A phenylalanine on one of the target's helices was the landmark of this site, touched by several side chains of the starting nanobody. The target was the antibiotic biosynthesis monooxygenase of Acidithrix ferrooxidans.

Target sequence: MAIKVLFEFKLNENAIDQGKKKLSEILVDTRAFDGCVSVEVVADLKDATHYVLLETWRSKEHYFAYGKWRAGDGATDLGTFFSAPPAISLFEITDI

Starting nanobody: EVQLVESGGGLVQPGGSLRLSCAASGRTSSNYAMGWYRQAPGKGRELVAGITNSGGSTGYADSVKGRFTISRDNAKNTLYLQMNSLRPEDTAVYYCAFLYFGAISDDLDFVAYWGQGTLVTVSS

Predicted structure:
Amino acid sequence: MAIKVLFEFKLNENAIDQGKKKLSEILVDTRAFDGCVSVEVVADLKDATHYVLLETWRSKEHYFAYGKWRAGDGATDLGTFFSAPPAISLFEITDI
Amino acid sequence: EVQLVESGGGLVQPGGSLRLSCAASGRTSSNYAMGWYRQAPGKGRELVAGITNSGGSTGYADSVKGRFTISRDNAKNTLYLQMNSLRPEDTAVYYCAFLYFGAISDDLDFVAYWGQGTLVTVSS
């Protein structure tokens, strides 16, 4: 069952450009990962440090297989650019 | 593969203290979090406290705020939980956890690896 993932984060104020470049590099592998349908990167109109990744995955299982890869061989230093822990929410895609 | 081994559980009187340790080994990422979860008899696992690798940000369940402190020693690759002012309702098996994506979450699907657990009993 396809899911929508909202990955919310805030970049350190002194590293916005560097964090965005790192994210762009990381998302190449994310978008190519088995089960990734799409990733959109959106920025908060009221807070230039606040971003959301709008991800679509073919299933929850594909998403956490990606998570397992990032916990091991696919590890990155993206978290060093965050000012707080990210917030992640998973949603079923409805036909409403 | 990450391996987590908890220690420090035991029997303690109400109002007492314990310090739990979790030795982590194996491959780790810079974009991860670790946490303590607990499972009381007849209940599901619940988040107690979490800490991010980067920045050292922490989160606590409301029921333990001000009494428990999570910390990490990166040189020893060890996670700690200092538990003060223990109450009978803190009785549970405590689990160390490695969390996907650097997120501190009460959703157990975000737990990548669990330890074996260590029993804490708070009783007079």

That landmark was Phe64, with numbering sequential along each chain rather than by an antibody scheme. Around it lay the target's helical Tyr63 and Gly67, the strand residue Ile88 and, farther along, a loop bearing Pro85 and Pro86. All structures and outcomes here were computed, and none was confirmed by experiment. Each mutant was built on the baseline, the best design up to that point, and compared with it.

## Mutant 1

With tyrosine 32 to asparagine in CDR1 and alanine 103 to threonine in CDR3, binding was predicted to go up. Ala103 had rested against the target's Ile88. Threonine kept that contact and added packing and a backbone hydrogen bond at target Pro86, as suits a small side chain bearing a hydroxyl. Asn32 only grazed target Ala71, where tyrosine had made no steady contact. Neither replacement was isolated, and both entered the baseline.

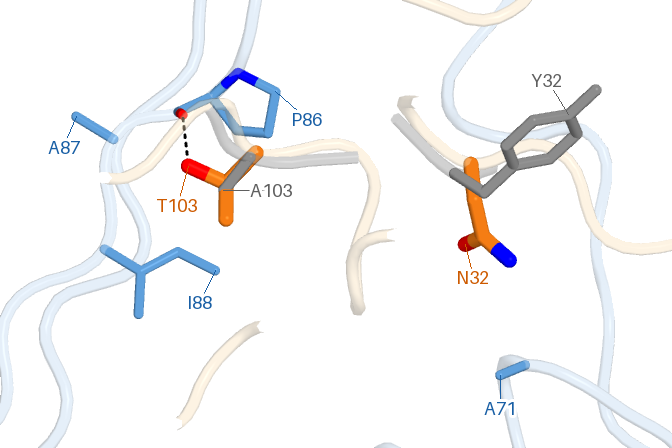
Alanine 103 to threonine and tyrosine 32 to asparagine near target Ala71, Pro86 and Ile88, with old side chains gray, new ones orange and target residues blue. Here and below, any dashes link polar atoms that lie close in one sampled model; only those that persist from model to model count as bonds in the text.

## Mutant 2

After arginine 27 to lysine and serine 30 to valine in CDR1, with phenylalanine 110 to tyrosine in CDR3, the modelled interface was much less stable. Lys27 lay against target Ala75 without arginine's salt bridge to Asp73, while Val30 picked up target Thr80. Phe110 had nestled among the target's Phe64, Ile88 and Leu90, but tyrosine only brushed the last two, perhaps because its hydroxyl suited that greasy patch poorly.

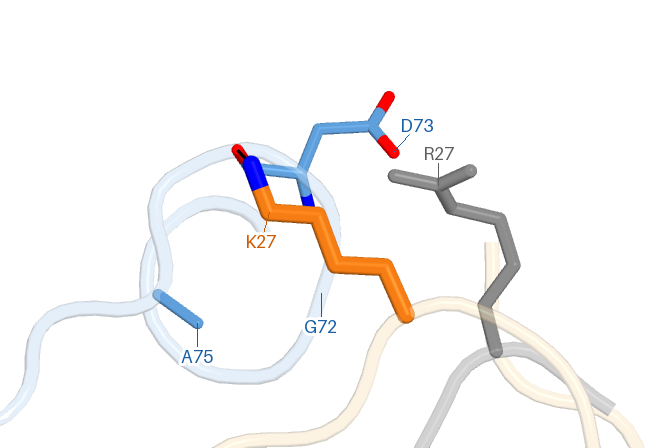
Arginine 27 to lysine beside target Gly72, Asp73 and Ala75.

## Mutant 3

The variant with asparagine 31 to tyrosine (CDR1), phenylalanine 98 to isoleucine and threonine 103 to isoleucine (both CDR3) was predicted to bind far worse. Ile103 still touched target Pro86 and Ile88 but had no hydroxyl for the hydrogen bond, a possible cost. Position 31 moved from target Asp77 to Gly79, and position 98 lost its faint touch on target Ala71.

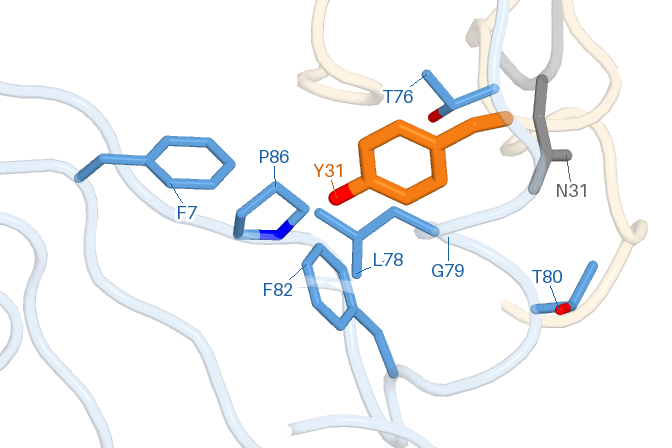
Asparagine 31 to tyrosine near target Thr76, Gly79 and Phe82.

## Mutant 4

When CDR3 took phenylalanine 101 to threonine and isoleucine 104 to arginine, predicted binding fell sharply. No reliable pose emerged. Phe101 had lain against the target's Tyr63, Tyr66, Gly67 and Ile88, and Ile104 against Pro85, so polar side chains had displaced two hydrophobic ones at once.

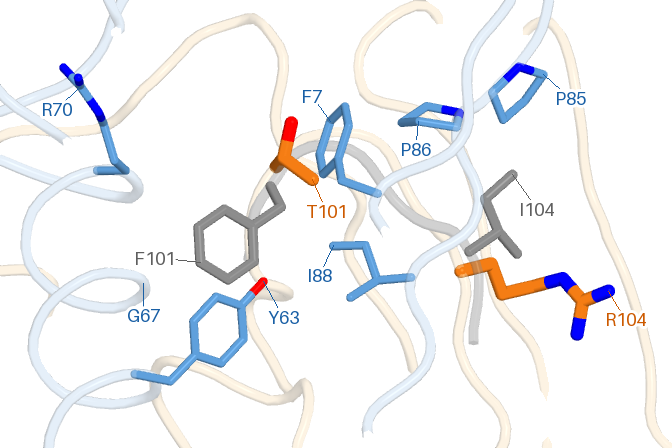
Phenylalanine 101 to threonine and isoleucine 104 to arginine near target Tyr63, Pro85 and Ile88.

## Mutant 5

Serine 30 to methionine in CDR1, with phenylalanine 98 to aspartate and glycine 102 to proline in CDR3, left the modelled interface far less stable. These positions barely met the target before or after, so their own contacts explained little. Proline may have strained the loop, since neighboring Phe101 lost target Tyr66.

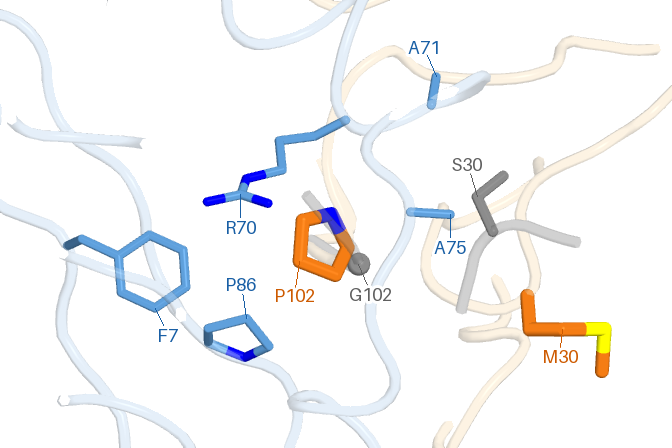
Glycine 102 to proline and serine 30 to methionine, with target Ala71, Ala75 and Pro86.

## Mutant 6

For the variant with arginine 27 to glutamine and phenylalanine 110 to tyrosine, predicted binding was much worse. Neutral Gln27 exchanged the salt bridge with target Asp73 for contact with Gly72. Tyr110 held target Phe64 and Ile88 but not Leu90. As in mutant 2, both positions changed together, so their effects could not be separated.

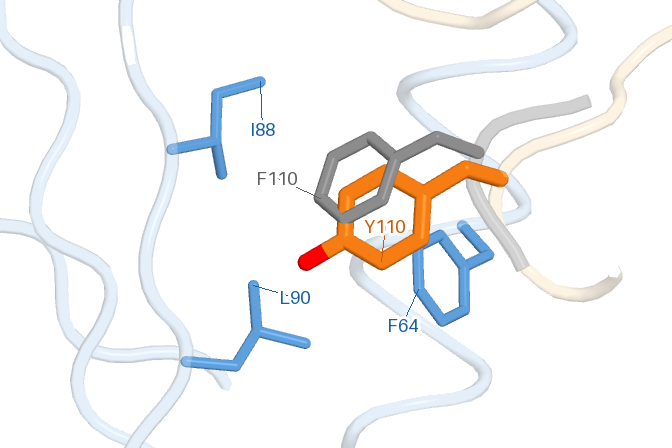
Phenylalanine 110 to tyrosine against target Phe64, Ile88 and Leu90.

## Mutant 7

With aspartate 109 to phenylalanine and phenylalanine 110 to alanine in CDR3, binding was expected to drop steeply. The binder had no dependable placement. The replacements removed both the charge that had paired with target Lys60 and the ring that had covered target Phe64, Ile88 and Leu90. A new ring one position earlier apparently could not compensate.

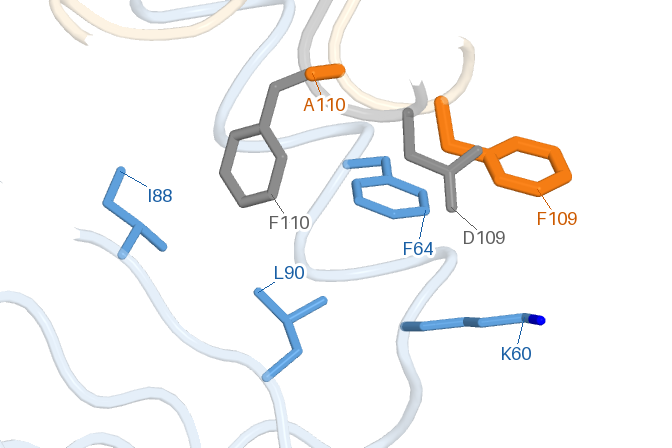
Aspartate 109 to phenylalanine and phenylalanine 110 to alanine by target Lys60, Phe64, Ile88 and Leu90.

## Mutant 8

After asparagine 31 to serine and phenylalanine 110 to histidine, the computed interface was far less stable. The pose was again uncertain. Asn31 had touched target Asp77, while Phe110 had covered the hydrophobic patch, for which histidine's smaller, polar ring was probably a poor match.

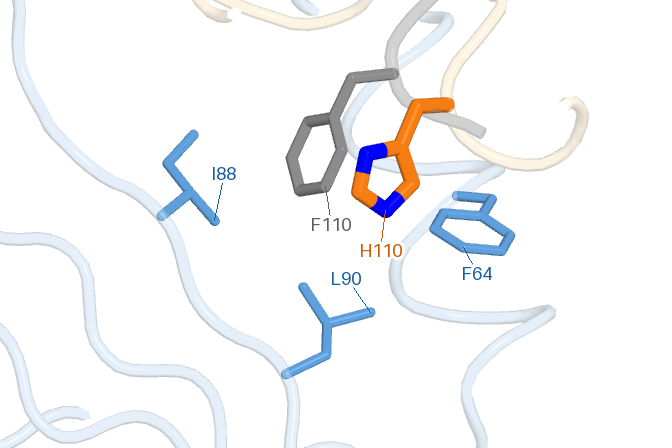
Phenylalanine 110 to histidine beside target Phe64, Ile88 and Leu90.

## Mutant 9

The variant with asparagine 31 to arginine, phenylalanine 101 to asparagine and glycine 102 to tryptophan was predicted to bind much worse. The pose shifted. Asn101 only skimmed target Ile88 and lost the helix that phenylalanine had touched. Arg31 reached target Gly79, and Trp102 found Gly79, Phe82 and Pro86, but these gains seemingly could not replace the ring at 101.

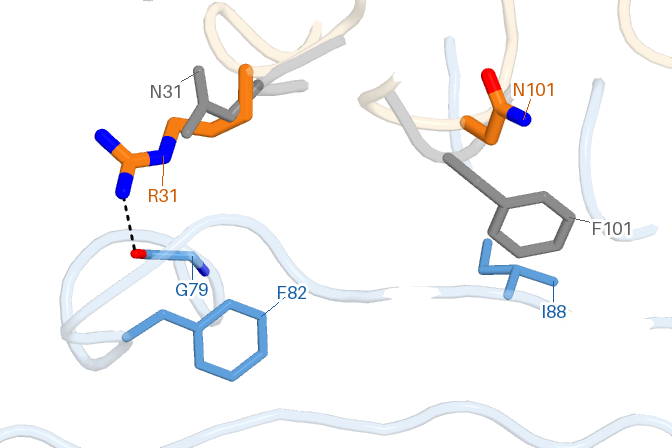
Phenylalanine 101 to asparagine and asparagine 31 to arginine near target Gly79, Phe82 and Ile88, with the old binder laid onto the new pose.

## Mutant 10

When CDR3 received tyrosine 100 to methionine alone, predicted binding went up. Both side chains touched the target's Phe64, Gly67 and Lys68, so the contacts left the gain unexplained; flexible methionine may have fitted the helix more easily. The binder's Phe98 settled onto target Ala71, while Arg27 lost its salt bridge, which thus appeared dispensable. Met100 joined the baseline.

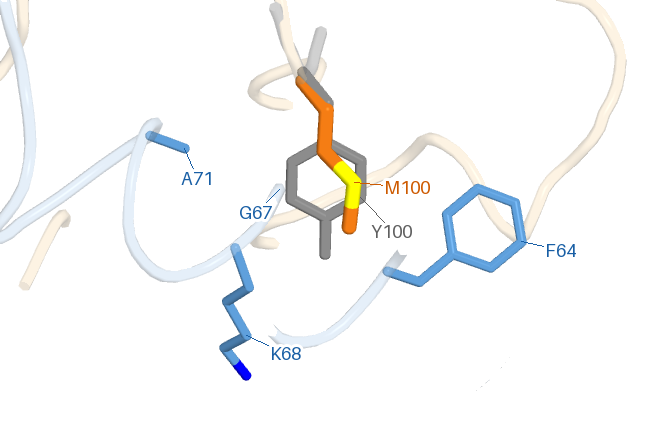
Tyrosine 100 to methionine along target Phe64, Gly67, Lys68 and Ala71.

## Mutant 11

After asparagine 31 to serine, asparagine 32 to aspartate and glycine 102 to tyrosine, the modelled interface was plausibly more stable. Glycine had hardly reached the target's prolines. Tyr102 packed against target Leu78, Gly79, Phe82 and Pro86 and hydrogen-bonded to Thr76, a good use for a ring with a polar tip. Ser31 added target Thr80 to its Gly79 contact, and position 32 remained without a steady partner. All three were carried forward, their shares unresolved.

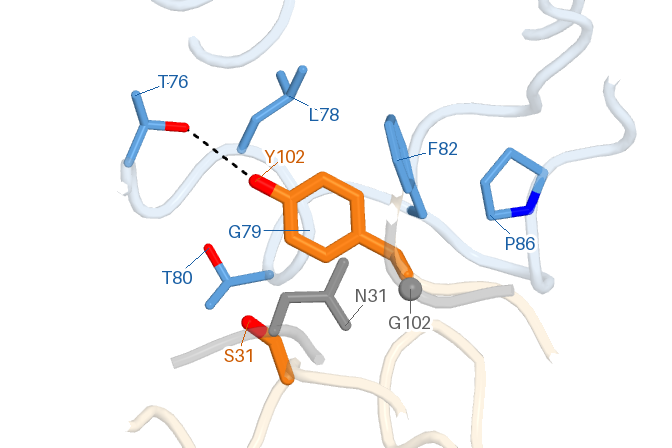
Glycine 102 to tyrosine and asparagine 31 to serine among target Thr76, Gly79, Thr80, Phe82 and Pro86.

## Mutant 12

For the phenylalanine 101 to tyrosine variant, predicted binding was about the same. The ring kept the target's Phe7, Tyr63, Tyr66, Gly67 and Ile88 and gained backbone hydrogen bonds to Tyr63 and Gly67. These may only have repaid the cost of burying a hydroxyl, and the binder's Tyr102 lost target Leu78. The baseline kept phenylalanine.

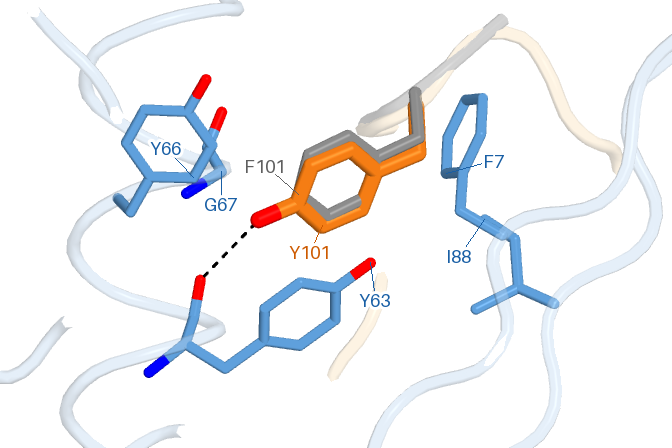
Phenylalanine 101 to tyrosine among target Phe7, Tyr63, Tyr66, Gly67 and Ile88.

## Mutant 13

With asparagine 53 to serine in CDR2 and tyrosine 102 to glycine, binding was predicted to go down. Neither residue at 53 engaged the target steadily. Glycine gave up tyrosine's packing and its hydrogen bond to target Thr76, making position 102 the likelier cause.

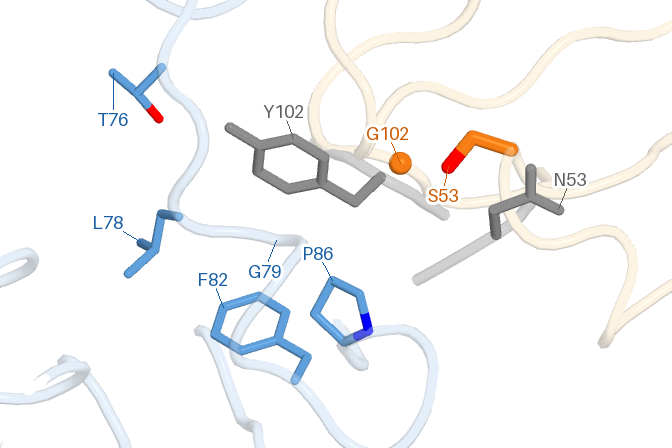
Tyrosine 102 to glycine and asparagine 53 to serine, with target Thr76, Leu78, Phe82 and Pro86.

## Mutant 14

After serine 54 to tryptophan in CDR2 and tyrosine 102 to glutamine, the computed interface was plausibly less stable. Trp54 spread along the target loop from Phe82 to Pro86, moving its backbone hydrogen bond from target Gly79 to Phe82. Gln102 only brushed the surface tyrosine had covered, and the broader CDR2 contact apparently did not make up for it.

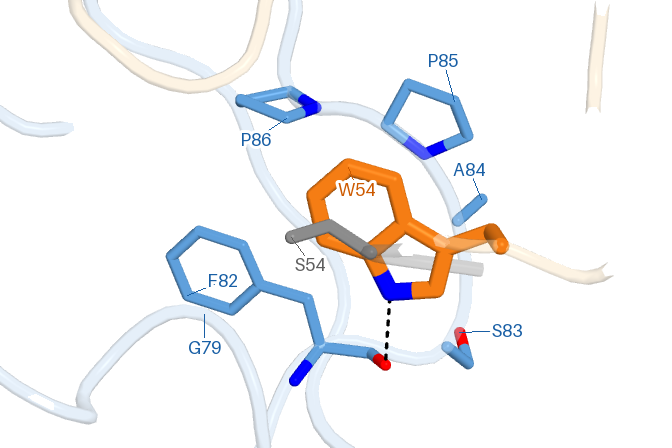
Serine 54 to tryptophan along target Gly79 and Phe82 through Pro86.

## Mutant 15

The variant with phenylalanine 101 to tryptophan and threonine 103 to leucine was predicted to bind worse. Trp101 retained phenylalanine's partners, reached target Arg70 and hydrogen-bonded to Tyr63. Leu103 traded target Pro86 and its hydrogen bond for Ile88. CDR2 also lost target Phe82 and Pro85, suggesting that the added bulk nudged the binder.

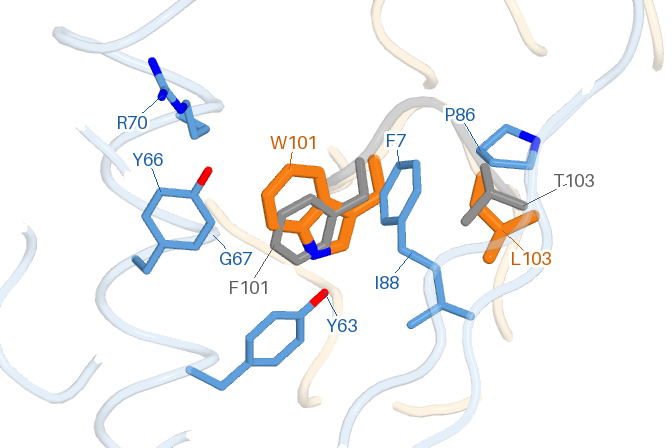
Phenylalanine 101 to tryptophan and threonine 103 to leucine near target Tyr63, Arg70, Pro86 and Ile88.

## Mutant 16

When CDR3 took phenylalanine 98 to leucine, phenylalanine 101 to valine and alanine 112 to tyrosine, predicted binding fell a long way. The binder adopted a different pose. Leu98 lost target Ala71, and position 112 left target Lys68 for Gly79, Phe82 and the prolines. Val101 held only target Ile88, suggesting that hydrophobicity without a ring's reach was insufficient.

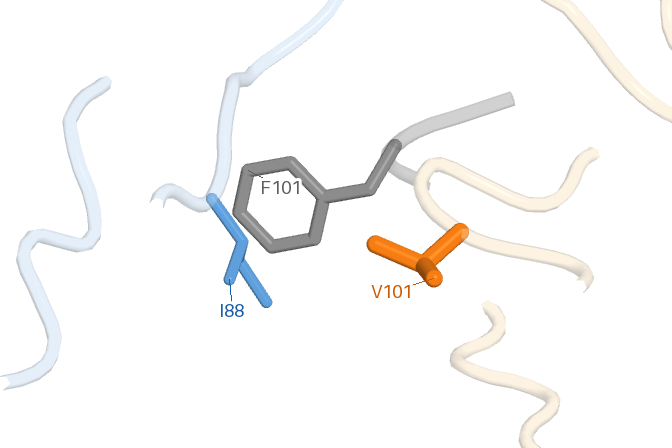
Phenylalanine 101 to valine by target Ile88, with the old binder laid onto the new pose.

## Mutant 17

Methionine 100 to tyrosine with tyrosine 102 to glycine left the modelled interface much less stable. Tyr100 kept methionine's partners and added target Ala71, while Gly102 abandoned target Thr76, Leu78, Gly79 and Phe82. The drop exceeded that of mutant 13, consistent with methionine's earlier advantage.

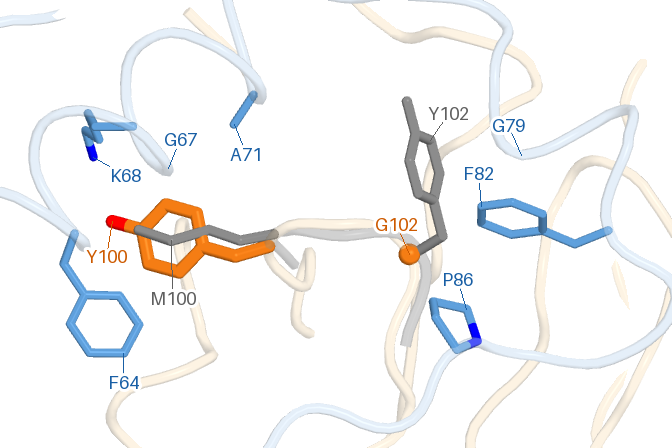
Methionine 100 to tyrosine and tyrosine 102 to glycine, with target Phe64, Ala71, Phe82 and Pro86.

## Mutant 18

For the variant with methionine 100 to asparagine and tyrosine 102 to glycine, predicted binding was far worse. Asn100 hydrogen-bonded to the backbone of target Lys68 but lost Phe64, and Gly102 again left its patch bare. A short polar side chain seemed a poor substitute for methionine's long nonpolar one.

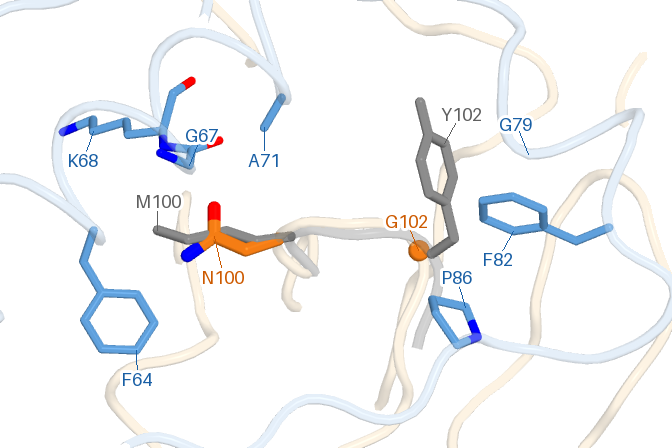
Tyrosine 102 to glycine and methionine 100 to asparagine, with target Phe64, Lys68, Phe82 and Pro86.

## Mutant 19

With phenylalanine 110 to tryptophan and tyrosine 113 to arginine in CDR3, binding was predicted to go down sharply. Trp110 added target Leu90 to Phe64 and Ile88, but Arg113 lost tyrosine's hold on target Lys68, Ala71 and Gly72, possibly repelled by the lysine. The binder's Tyr102 also lost its hydrogen bond to target Thr76. Either replacement could have been responsible.

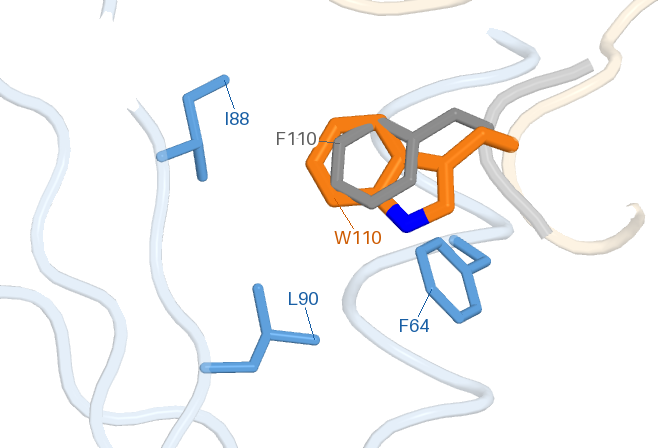
Phenylalanine 110 to tryptophan against target Phe64, Ile88 and Leu90.

## The overall design

Mutant 11 was the best design, with a confidently modelled interface and far better predicted binding than the start. It carried Ser31, Asp32, Met100, Tyr102 and Thr103.

Final sequence: EVQLVESGGGLVQPGGSLRLSCAASGRTSSSDAMGWYRQAPGKGRELVAGITNSGGSTGYADSVKGRFTISRDNAKNTLYLQMNSLRPEDTAVYYCAFLMFYTISDDLDFVAYWGQGTLVTVSS

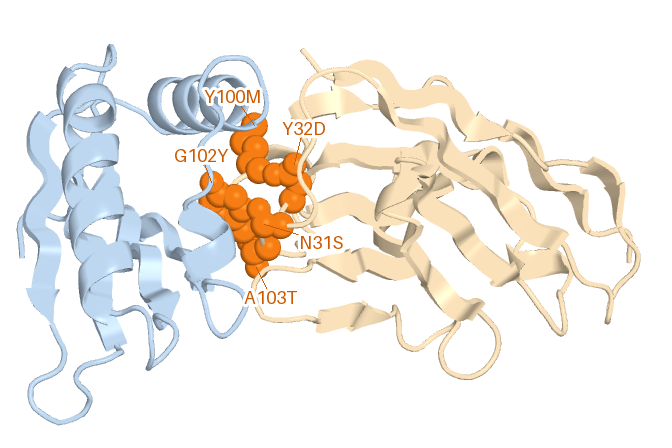
The whole final complex, target pale blue and binder pale orange, with side chains that differ from the start as orange spheres.

The predictions favored an interface carried by CDR3. Position 101 needed phenylalanine or tyrosine between the target's Tyr63, Gly67 and Ile88. Methionine suited position 100, along target Phe64 and Lys68, and tyrosine suited 102, packing on target Phe82 and Pro86 while bonding to Thr76. Phenylalanine was preferred at 110, over target Phe64 and Ile88, although it was never replaced alone. Likely supporting roles went to Thr103 at the target's Pro86 backbone, Asp109 opposite target Lys60 and Tyr113 against the helix.

The predictions argued against small side chains at 101, removing the ring at 102, and polar or resized residues at 110. Extra contacts or hydrogen bonds did not reliably improve predicted binding, especially when existing hydrophobic packing was given up alongside them.